# Minibinder variants against a Veillonella PduM family microcompartment protein

The target is a PduM family microcompartment protein from Veillonella.

Target sequence: MNAKESATVDMLVQLIVQRLRERRESAAVISLTSDASPAETVLLHHQTITVTDVTFGQLQQLLTGVRTPWIQWLDKGLAYECDITIKTAMPVNRMFHPAMILTWPFTFRDKYDKRIYSCKDRCITATTVRAYENDSALLLFRGQHVTALAQEVIQTKHIDVIEGVVRYADW

Starting binder sequence: MEEIFNYFLKSLSKALGPDASEKRYIAALKIGADLLKELMKEYPDSEKFKIFKGLSERLAEFLKQAEN

Predicted starting complex, target first:
Amino acid sequence: MNAKESATVDMLVQLIVQRLRERRESAAVISLTSDASPAETVLLHHQTITVTDVTFGQLQQLLTGVRTPWIQWLDKGLAYECDITIKTAMPVNRMFHPAMILTWPFTFRDKYDKRIYSCKDRCITATTVRAYENDSALLLFRGQHVTALAQEVIQTKHIDVIEGVVRYADW
Amino acid sequence: MEEIFNYFLKSLSKALGPDASEKRYIAALKIGADLLKELMKEYPDSEKFKIFKGLSERLAEFLKQAEN
Repeated sequence: MNAKESATVDMLVQLIVQRLRERRESAAVISLTSDASPAETVLLHHQTITVTDVTFGQLQQLLTGVRTPWIQWLDKGLAYECDITIKTAMPVNRMFHPAMILTWPFTFRDKYDKRIYSCKDRCITATTVRAYENDSALLLFRGQHVTALAQEVIQTKHIDVIEGVVRYADW
Repeated sequence: MEEIFNYFLKSLSKALGPDASEKRYIAALKIGADLLKELMKEYPDSEKFKIFKGLSERLAEFLKQAEN
């Protein structure tokens, strides 16, 4: 391999590293359409992606793991180590299922940018809610119990408690 | 061709560092594939074009194997 070839490859490597560095600081907000996945180039150019305007049907695909084009796009985003946020303008307890929040490594937010958490345990303790962001929300399964100590932390951190419609016993 | 591609992989791996995850490595390779297509348009009919084209084709083959 000659010096021109190695210099050309070294230039390519440096361009890739520079694109990764720029990507790390880049964010996109995209609106999801019902019939198509977002472009793969969005995932290559942006580390942080917020997806808005998801339909109930598209969220149900996330819950069930059906391999539709938009779910495949999300899987590619995870493979590219994107930080993906799914945001809804609709009531959280109707749009988000606690199980999808627990299953996928995405951030879920309401229209006020409050982060939505769920808990896998039937009894929700202070230790669990201490890890949540201030000014966030906790979406419960119906039938979960919040301890007295957890209620104190919830009040101190200004966490909204949202009662879901899905029964814990049915999960 | 093979020598150039192996030098590319080694150089990229070194630039990413020893603690880079497999996912970060694959993402960097896919960014490289996209960049190669852009560079081929910028350097038409040149010695660099031949290098970029060969790397682009070989990288596409490599990425196809890695997804299986």

All structures and binding outcomes here are predictions from modelled complexes, not measurements.

Variant 1. The binder takes isoleucine in place of Lys30, which hydrogen-bonds to target Tyr80, and arginine in place of Ile51, which rests against target Glu5 and Thr8. The prediction is that binding is about unchanged from the parent sequence, meaning the best design so far. Ile30 lies against target Leu44 and Tyr80, while Arg51 keeps its neighbours and hydrogen-bonds to Thr8. One bond may offset the other, and neither substitution is kept.

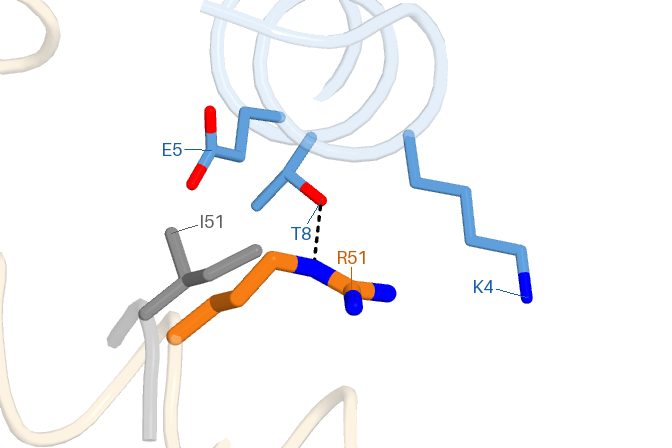
Arginine in place of Ile51 near target Glu5 and Thr8, with the old side chain gray, the new one orange and target residues blue. Each close-up shows one of several predicted models, with close polar atoms joined by dashes; the text counts only contacts that most of the models share.

Variant 2. The second helix carries threonine in place of Asp34, which grazes target His45, and methionine in place of Leu39, which touches target Leu15. Against the parent sequence, the predicted outcome is a wash. Thr34 only brushes target Leu44 and Met39 still meets Leu15, so the interface probably gains nothing new. Both are dropped.

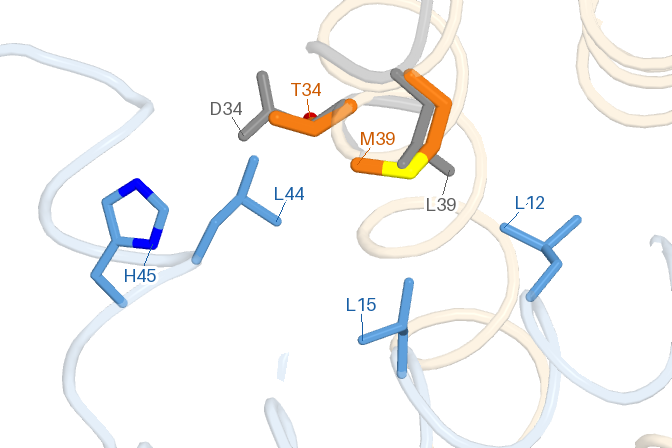
Methionine in place of Leu39 and threonine in place of Asp34, near target Leu15, Leu44 and His45.

Variant 3. Tyrosine goes in place of both Gly32, which lightly contacts target Leu12 and Ile16, and Glu38, which forms a salt bridge with target Arg19. Binding is expected to fall, and the parent sequence stays. Tyr32 sits against Leu12 and Ile16, and Tyr38 against target Thr41 and Leu44. The salt bridge disappears, as do binder Lys30's hydrogen bond to target Tyr80 and binder Ile31's contact with Arg19. These losses may outweigh the added packing.

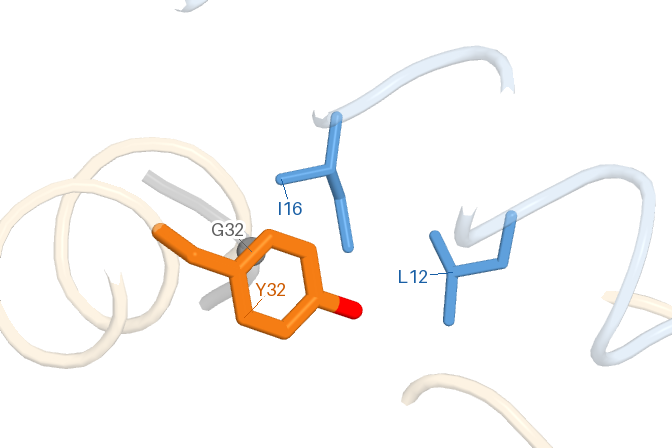
Tyrosine in place of Gly32, near target Leu12 and Ile16.

Variant 4. The substitutions are isoleucine in place of Phe8, which spans target Val9, Leu12, Val13 and Ile16, and glutamine in place of Ile31, which meets target Arg19 and Leu20. The modelled interface binds far worse, and both are discarded. No reliable bound arrangement emerges, so there are no new contacts to read. A polar amide may suit the greasy surroundings of position 31 poorly, but its effect cannot be separated from the change at position 8.

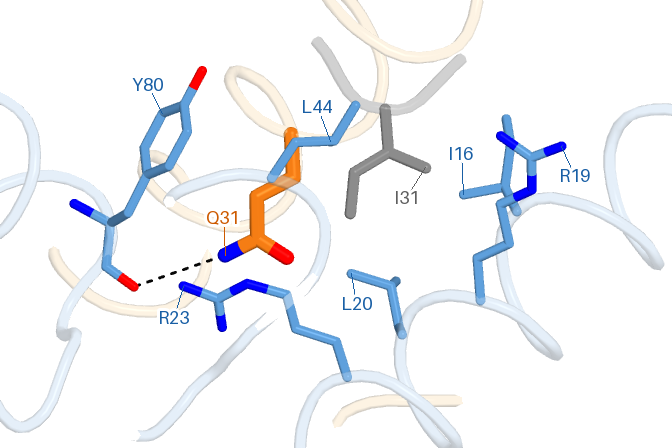
Glutamine in place of Ile31, with target Ile16, Arg19, Leu20 and Leu44.

Variant 5. The second helix takes leucine in place of Ala27, which scarcely reaches target Tyr80, and arginine in place of Lys30, which leans on that tyrosine and hydrogen-bonds to it. The takeaway is that predicted binding improves greatly, and both substitutions enter the parent sequence. Leu27 nestles against target Leu20, Arg23 and Tyr80, while Arg30 keeps the hydrogen bond. The larger nonpolar side chain plausibly fills space that alanine leaves open, though this variant alone cannot divide the credit.

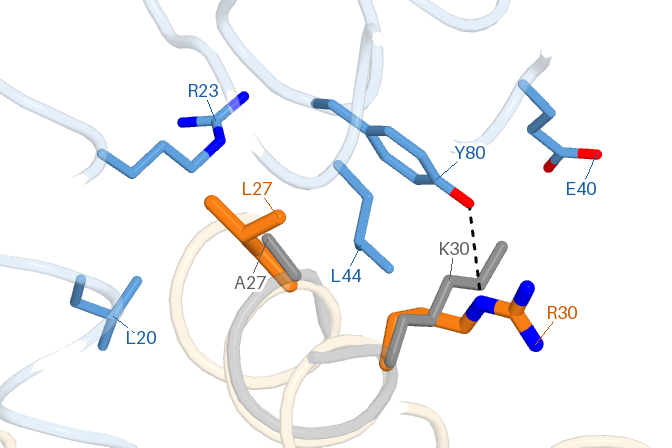
Leucine in place of Ala27 and arginine in place of Lys30, near target Leu20, Arg23 and Tyr80.

Variant 6. Lysine returns in place of Arg30, the hydrogen-bond partner of target Tyr80, with methionine in place of Arg58, which has no lasting target contact. Predicted engagement remains steady, so the parent sequence stands. Lys30 bonds to Tyr80 and pairs with target Glu40, and Met58 stays off the interface. Since either basic residue serves at position 30, Leu27 probably accounts for the previous gain.

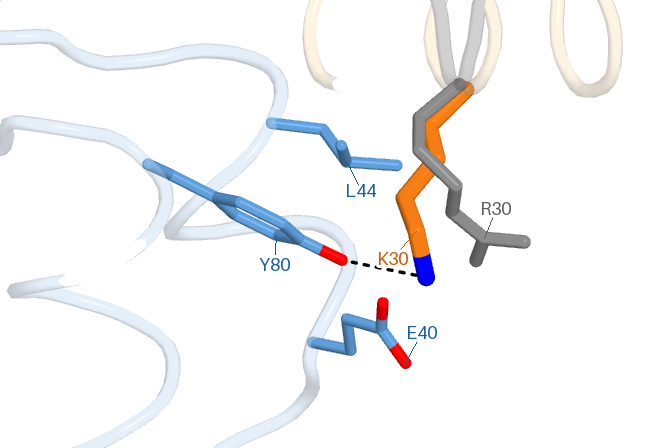
Lysine in place of Arg30, near target Glu40, Leu44 and Tyr80.

Variant 7. The binder has serine in place of Ala15, which skims target Val13 and Val17, and phenylalanine in place of Glu47, which forms a salt bridge with target Lys4. The pair is predicted to leave binding much as it is, and is not retained. Ser15 remains marginal, while Phe47 lies along target Lys4 and Glu5. Trading a charge pair for packing here seems to come out even.

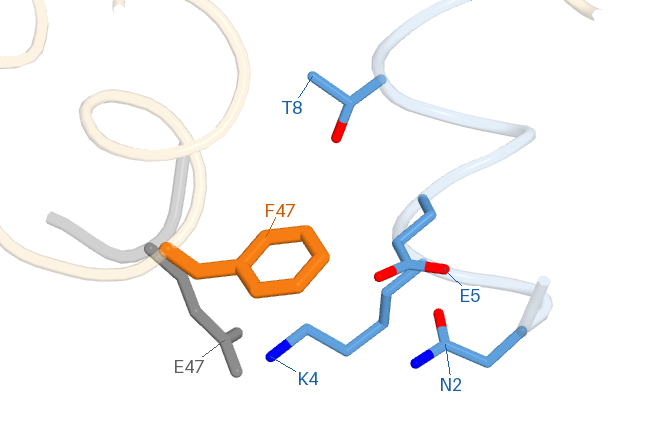
Phenylalanine in place of Glu47, near target Lys4 and Glu5.

Variant 8. Leucine goes in place of Phe8, which covers target Val9, Leu12, Val13 and Ile16, and phenylalanine in place of Met40, which has no stable target partner. The computed result is a draw with the parent sequence, which stays. Leu8 reaches only Val9 and Leu12, and Phe40 finds no partner. A smaller hydrophobic residue may suffice at position 8, although a new salt bridge from binder Asp34 to target Arg19 could be compensating.

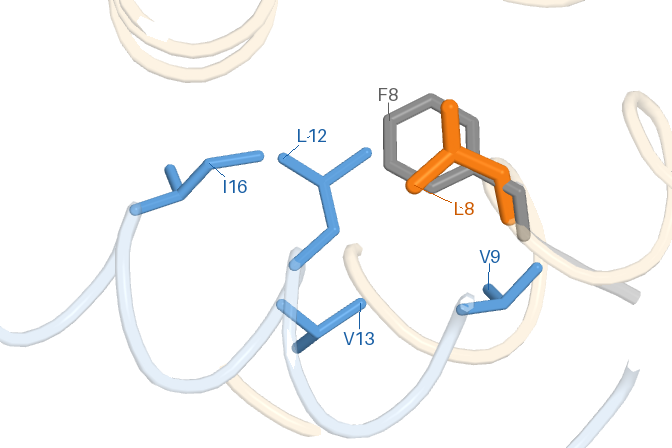
Leucine in place of Phe8, near target Val9, Leu12, Val13 and Ile16.

Variant 9. This variant has valine in place of Ile31, which now contacts target Ile16, Arg19, Leu20 and Leu44, and glycine in place of Lys37, which lacks a consistent contact. Binding is expected to hold, and neither substitution is adopted. Val31 retains Ile16 and Arg19, and Gly37 stays clear of the target. Valine is branched and nonpolar like isoleucine, which may be why losing one carbon is tolerated.

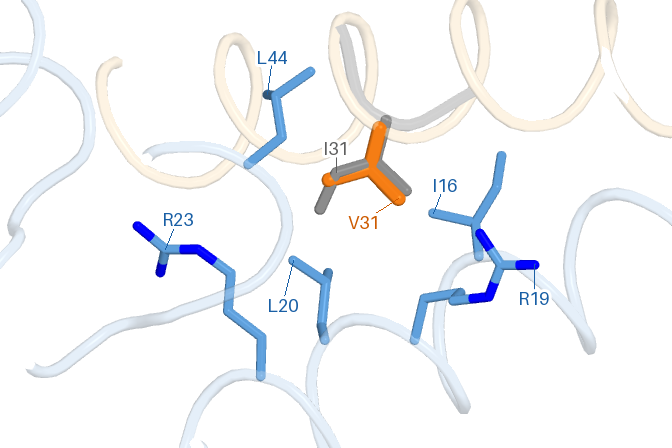
Valine in place of Ile31, near target Ile16, Arg19, Leu20 and Leu44.

Variant 10. Isoleucine in place of Tyr7 accompanies lysine in place of Arg30, which bonds to target Tyr80. Tyr7, on the binder's first helix, lies across target Met1, Ser6, Val9 and Asp10 and hydrogen-bonds to the aspartate. The modelled interface binds about equally well, so the parent sequence remains. Ile7 touches only Met1, while Lys30 preserves the bond to Tyr80. The tyrosine's broad footprint apparently contributes less than its size suggests.

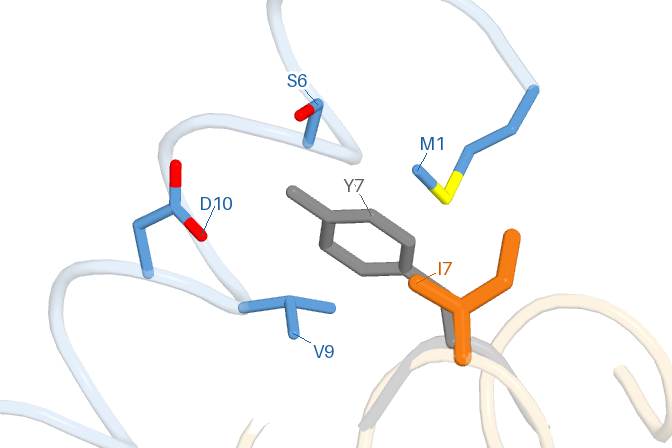
Isoleucine in place of Tyr7, near target Met1, Ser6, Val9 and Asp10.

Variant 11. The binder takes lysine in place of Tyr7, the partner of target Asp10 and its neighbours, and aspartate in place of Arg24, which rests on target Leu20. In short, predicted binding holds steady, and neither is carried forward. Lys7 meets only target Met1, and Asp24 sits near the similarly negative target Glu81. The contacts look poorer and do not explain the even result.

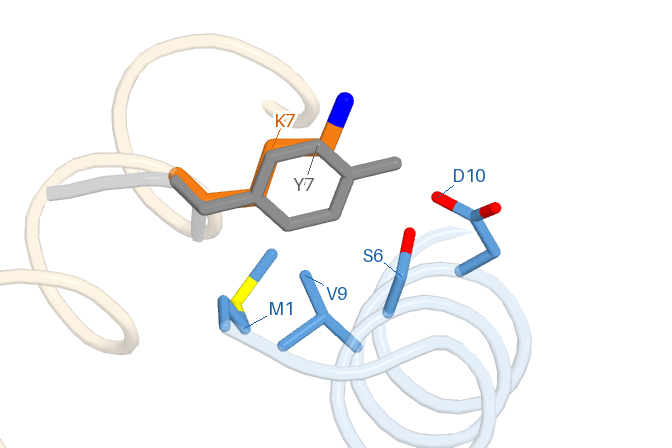
Lysine in place of Tyr7, near target Met1, Ser6, Val9 and Asp10.

Variant 12. The first helix carries aspartate in place of Glu3, which hydrogen-bonds to the backbone of target Met1, and leucine in place of Tyr7, which bonds to target Asp10. Engagement is predicted to stay level, and the parent sequence is retained. The shorter Asp3 hardly reaches Met1, and Leu7 contacts target Met1, Ser6 and Val9. Both hydrogen bonds are gone, suggesting that neither is essential.

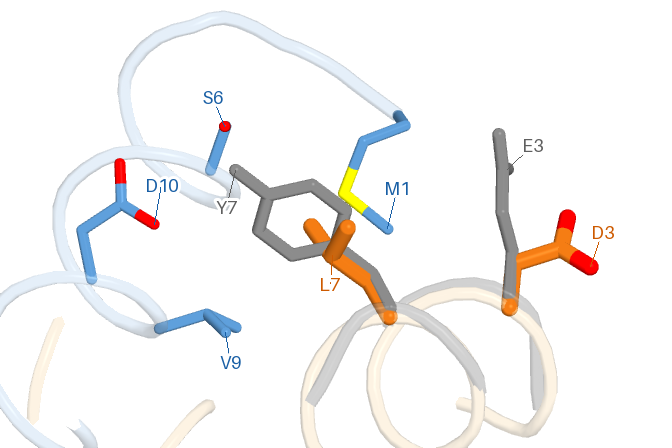
Leucine in place of Tyr7 and aspartate in place of Glu3, near target Met1, Ser6, Val9 and Asp10.

Variant 13. Threonine goes in place of Ile4, which touches target Met1 and Glu5, and tyrosine in place of Phe8, which lies over target Val9, Leu12, Val13 and Ile16. The prediction is for essentially unchanged binding, so neither is kept. Thr4 holds on to Met1 alone, while Tyr8 covers the same patch as phenylalanine. The shared ring probably preserves the fit.

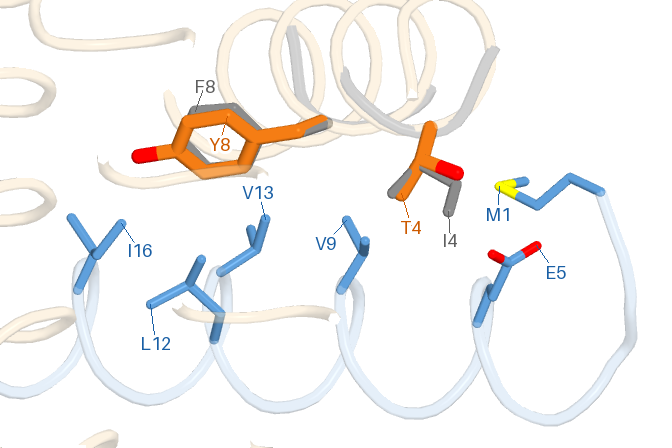
Tyrosine in place of Phe8 and threonine in place of Ile4, near target Met1, Val9, Leu12 and Ile16.

Variant 14. The substitutions are methionine in place of Glu3, which bonds to target Met1, and phenylalanine in place of Ile31, which sits among target Ile16, Arg19, Leu20 and Leu44. Compared with the parent sequence, the predicted outcome is a large loss, and both are dropped. Met3 touches Met1 without the hydrogen bond, and Phe31 exchanges Ile16 for target Arg23. Binder Asp34 loses a hydrogen bond to target His45, and binder Leu35 loses contact with Arg19. Because variant 12 tolerates losing the bond at position 3, crowding by the ring at 31 is the likelier cause, though it is not isolated.

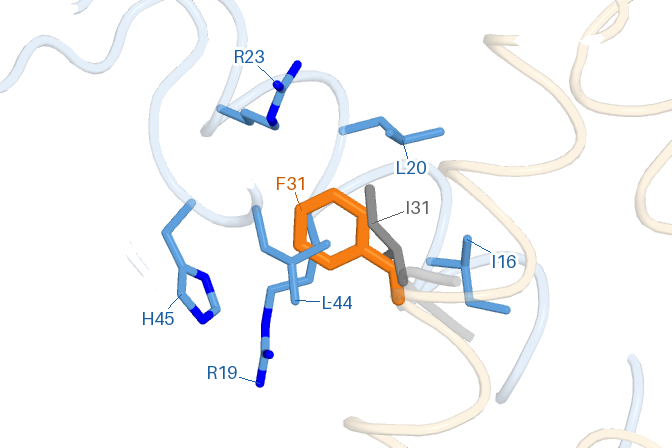
Phenylalanine in place of Ile31, near target Ile16, Arg19, Leu20, Arg23 and Leu44.

Variant 15. The binder has histidine in place of Tyr7, which contacts target Met1, Ser6, Val9 and Asp10, and tyrosine in place of Leu36, which meets target Leu12. Binding is expected to hold, leaving the parent sequence as it is. His7 keeps Met1 and Val9, and Tyr36 stays on Leu12. Other binder contacts with target Leu12 and Ile16 shift or lapse, so this patch seems to accept some repacking.

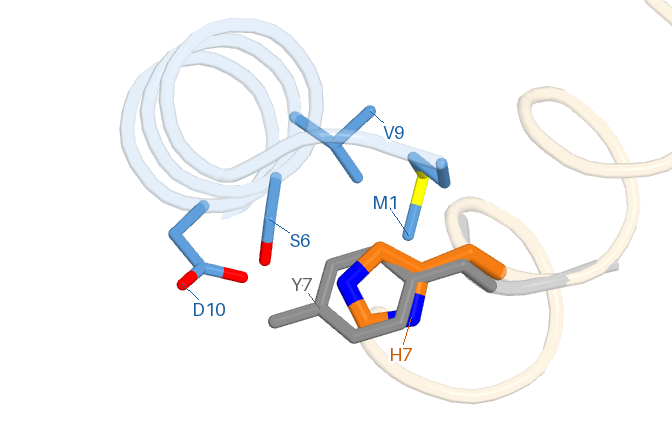
Histidine in place of Tyr7, near target Met1, Ser6, Val9 and Asp10.

Variant 16. Alanine goes in place of Ile4, a neighbour of target Met1 and Glu5, and glutamate in place of binder Arg24, which leans on target Leu20. The modelled interface binds much the same, and neither is adopted. Ala4 only grazes target Met1 and Val9, while Glu24 forms a salt bridge with the target's own Arg24. The charge pair may add little, or may just balance the lost packing.

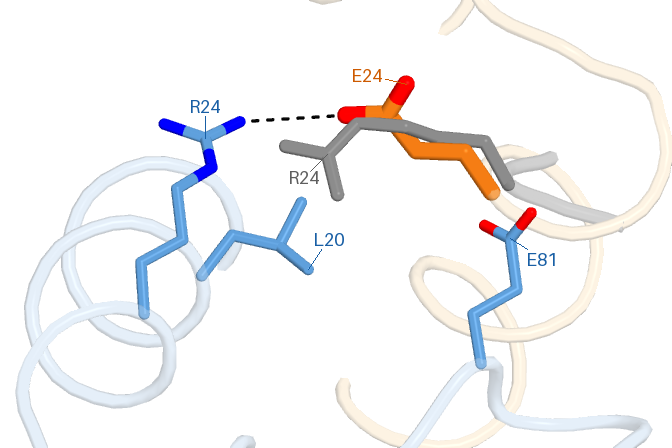
Glutamate in place of binder Arg24, near target Leu20, Arg24 and Glu81.

Variant 17. The second helix takes histidine in place of Arg24, which touches target Leu20, and glutamate in place of Asp34, which hydrogen-bonds to target His45. The upshot is that predicted binding improves, and both join the parent sequence. His24 keeps Leu20 and adds packing and a hydrogen bond with target Glu81. Glu34 keeps the His45 bond, lies against target Leu44 and His45, and forms a salt bridge with target Arg19. Glutamate's longer reach and histidine's polar ring may both help, and their shares are unresolved.

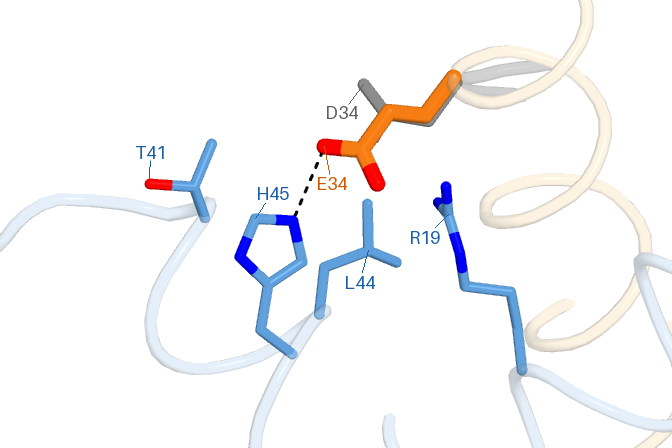
Glutamate in place of Asp34, near target Arg19, Thr41, Leu44 and His45.

The best design overall is variant 17, which differs from the start by His24, Leu27, Arg30 and Glu34. It is predicted to bind far better than the starting binder, with a confidently modelled interface.

Final binder sequence: MEEIFNYFLKSLSKALGPDASEKHYILALRIGAELLKELMKEYPDSEKFKIFKGLSERLAEFLKQAEN

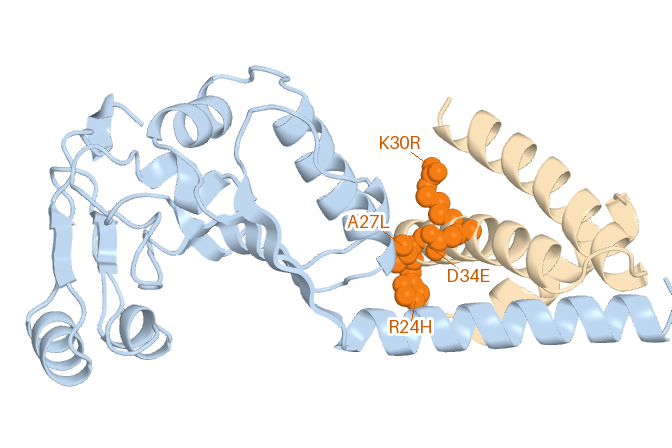
The final complex, with the target pale blue, the binder pale orange and side chains that differ from the start as orange spheres.

The predictions favor a binder whose second helix fits closely against target Arg19, Leu20, Leu44 and Tyr80. On the binder, that means leucine at 27, a compact branched residue such as isoleucine or valine at 31, and arginine or lysine at 30. Around this core they favor histidine at 24 together with glutamate at 34, giving polar partners to target Glu81, His45 and Arg19, with binder Glu38 also pairing with that arginine.

Binder Phe8, Leu12, Leu35, Leu36 and Leu39 cover the nonpolar face of the target's first helix, and leucine or tyrosine also serves at 8. Binder positions 4 and 7 accept varied side chains with no predicted gain. The substitutions to avoid, each seen only alongside another, are glutamine or phenylalanine at 31 and the paired tyrosines at 32 and 38.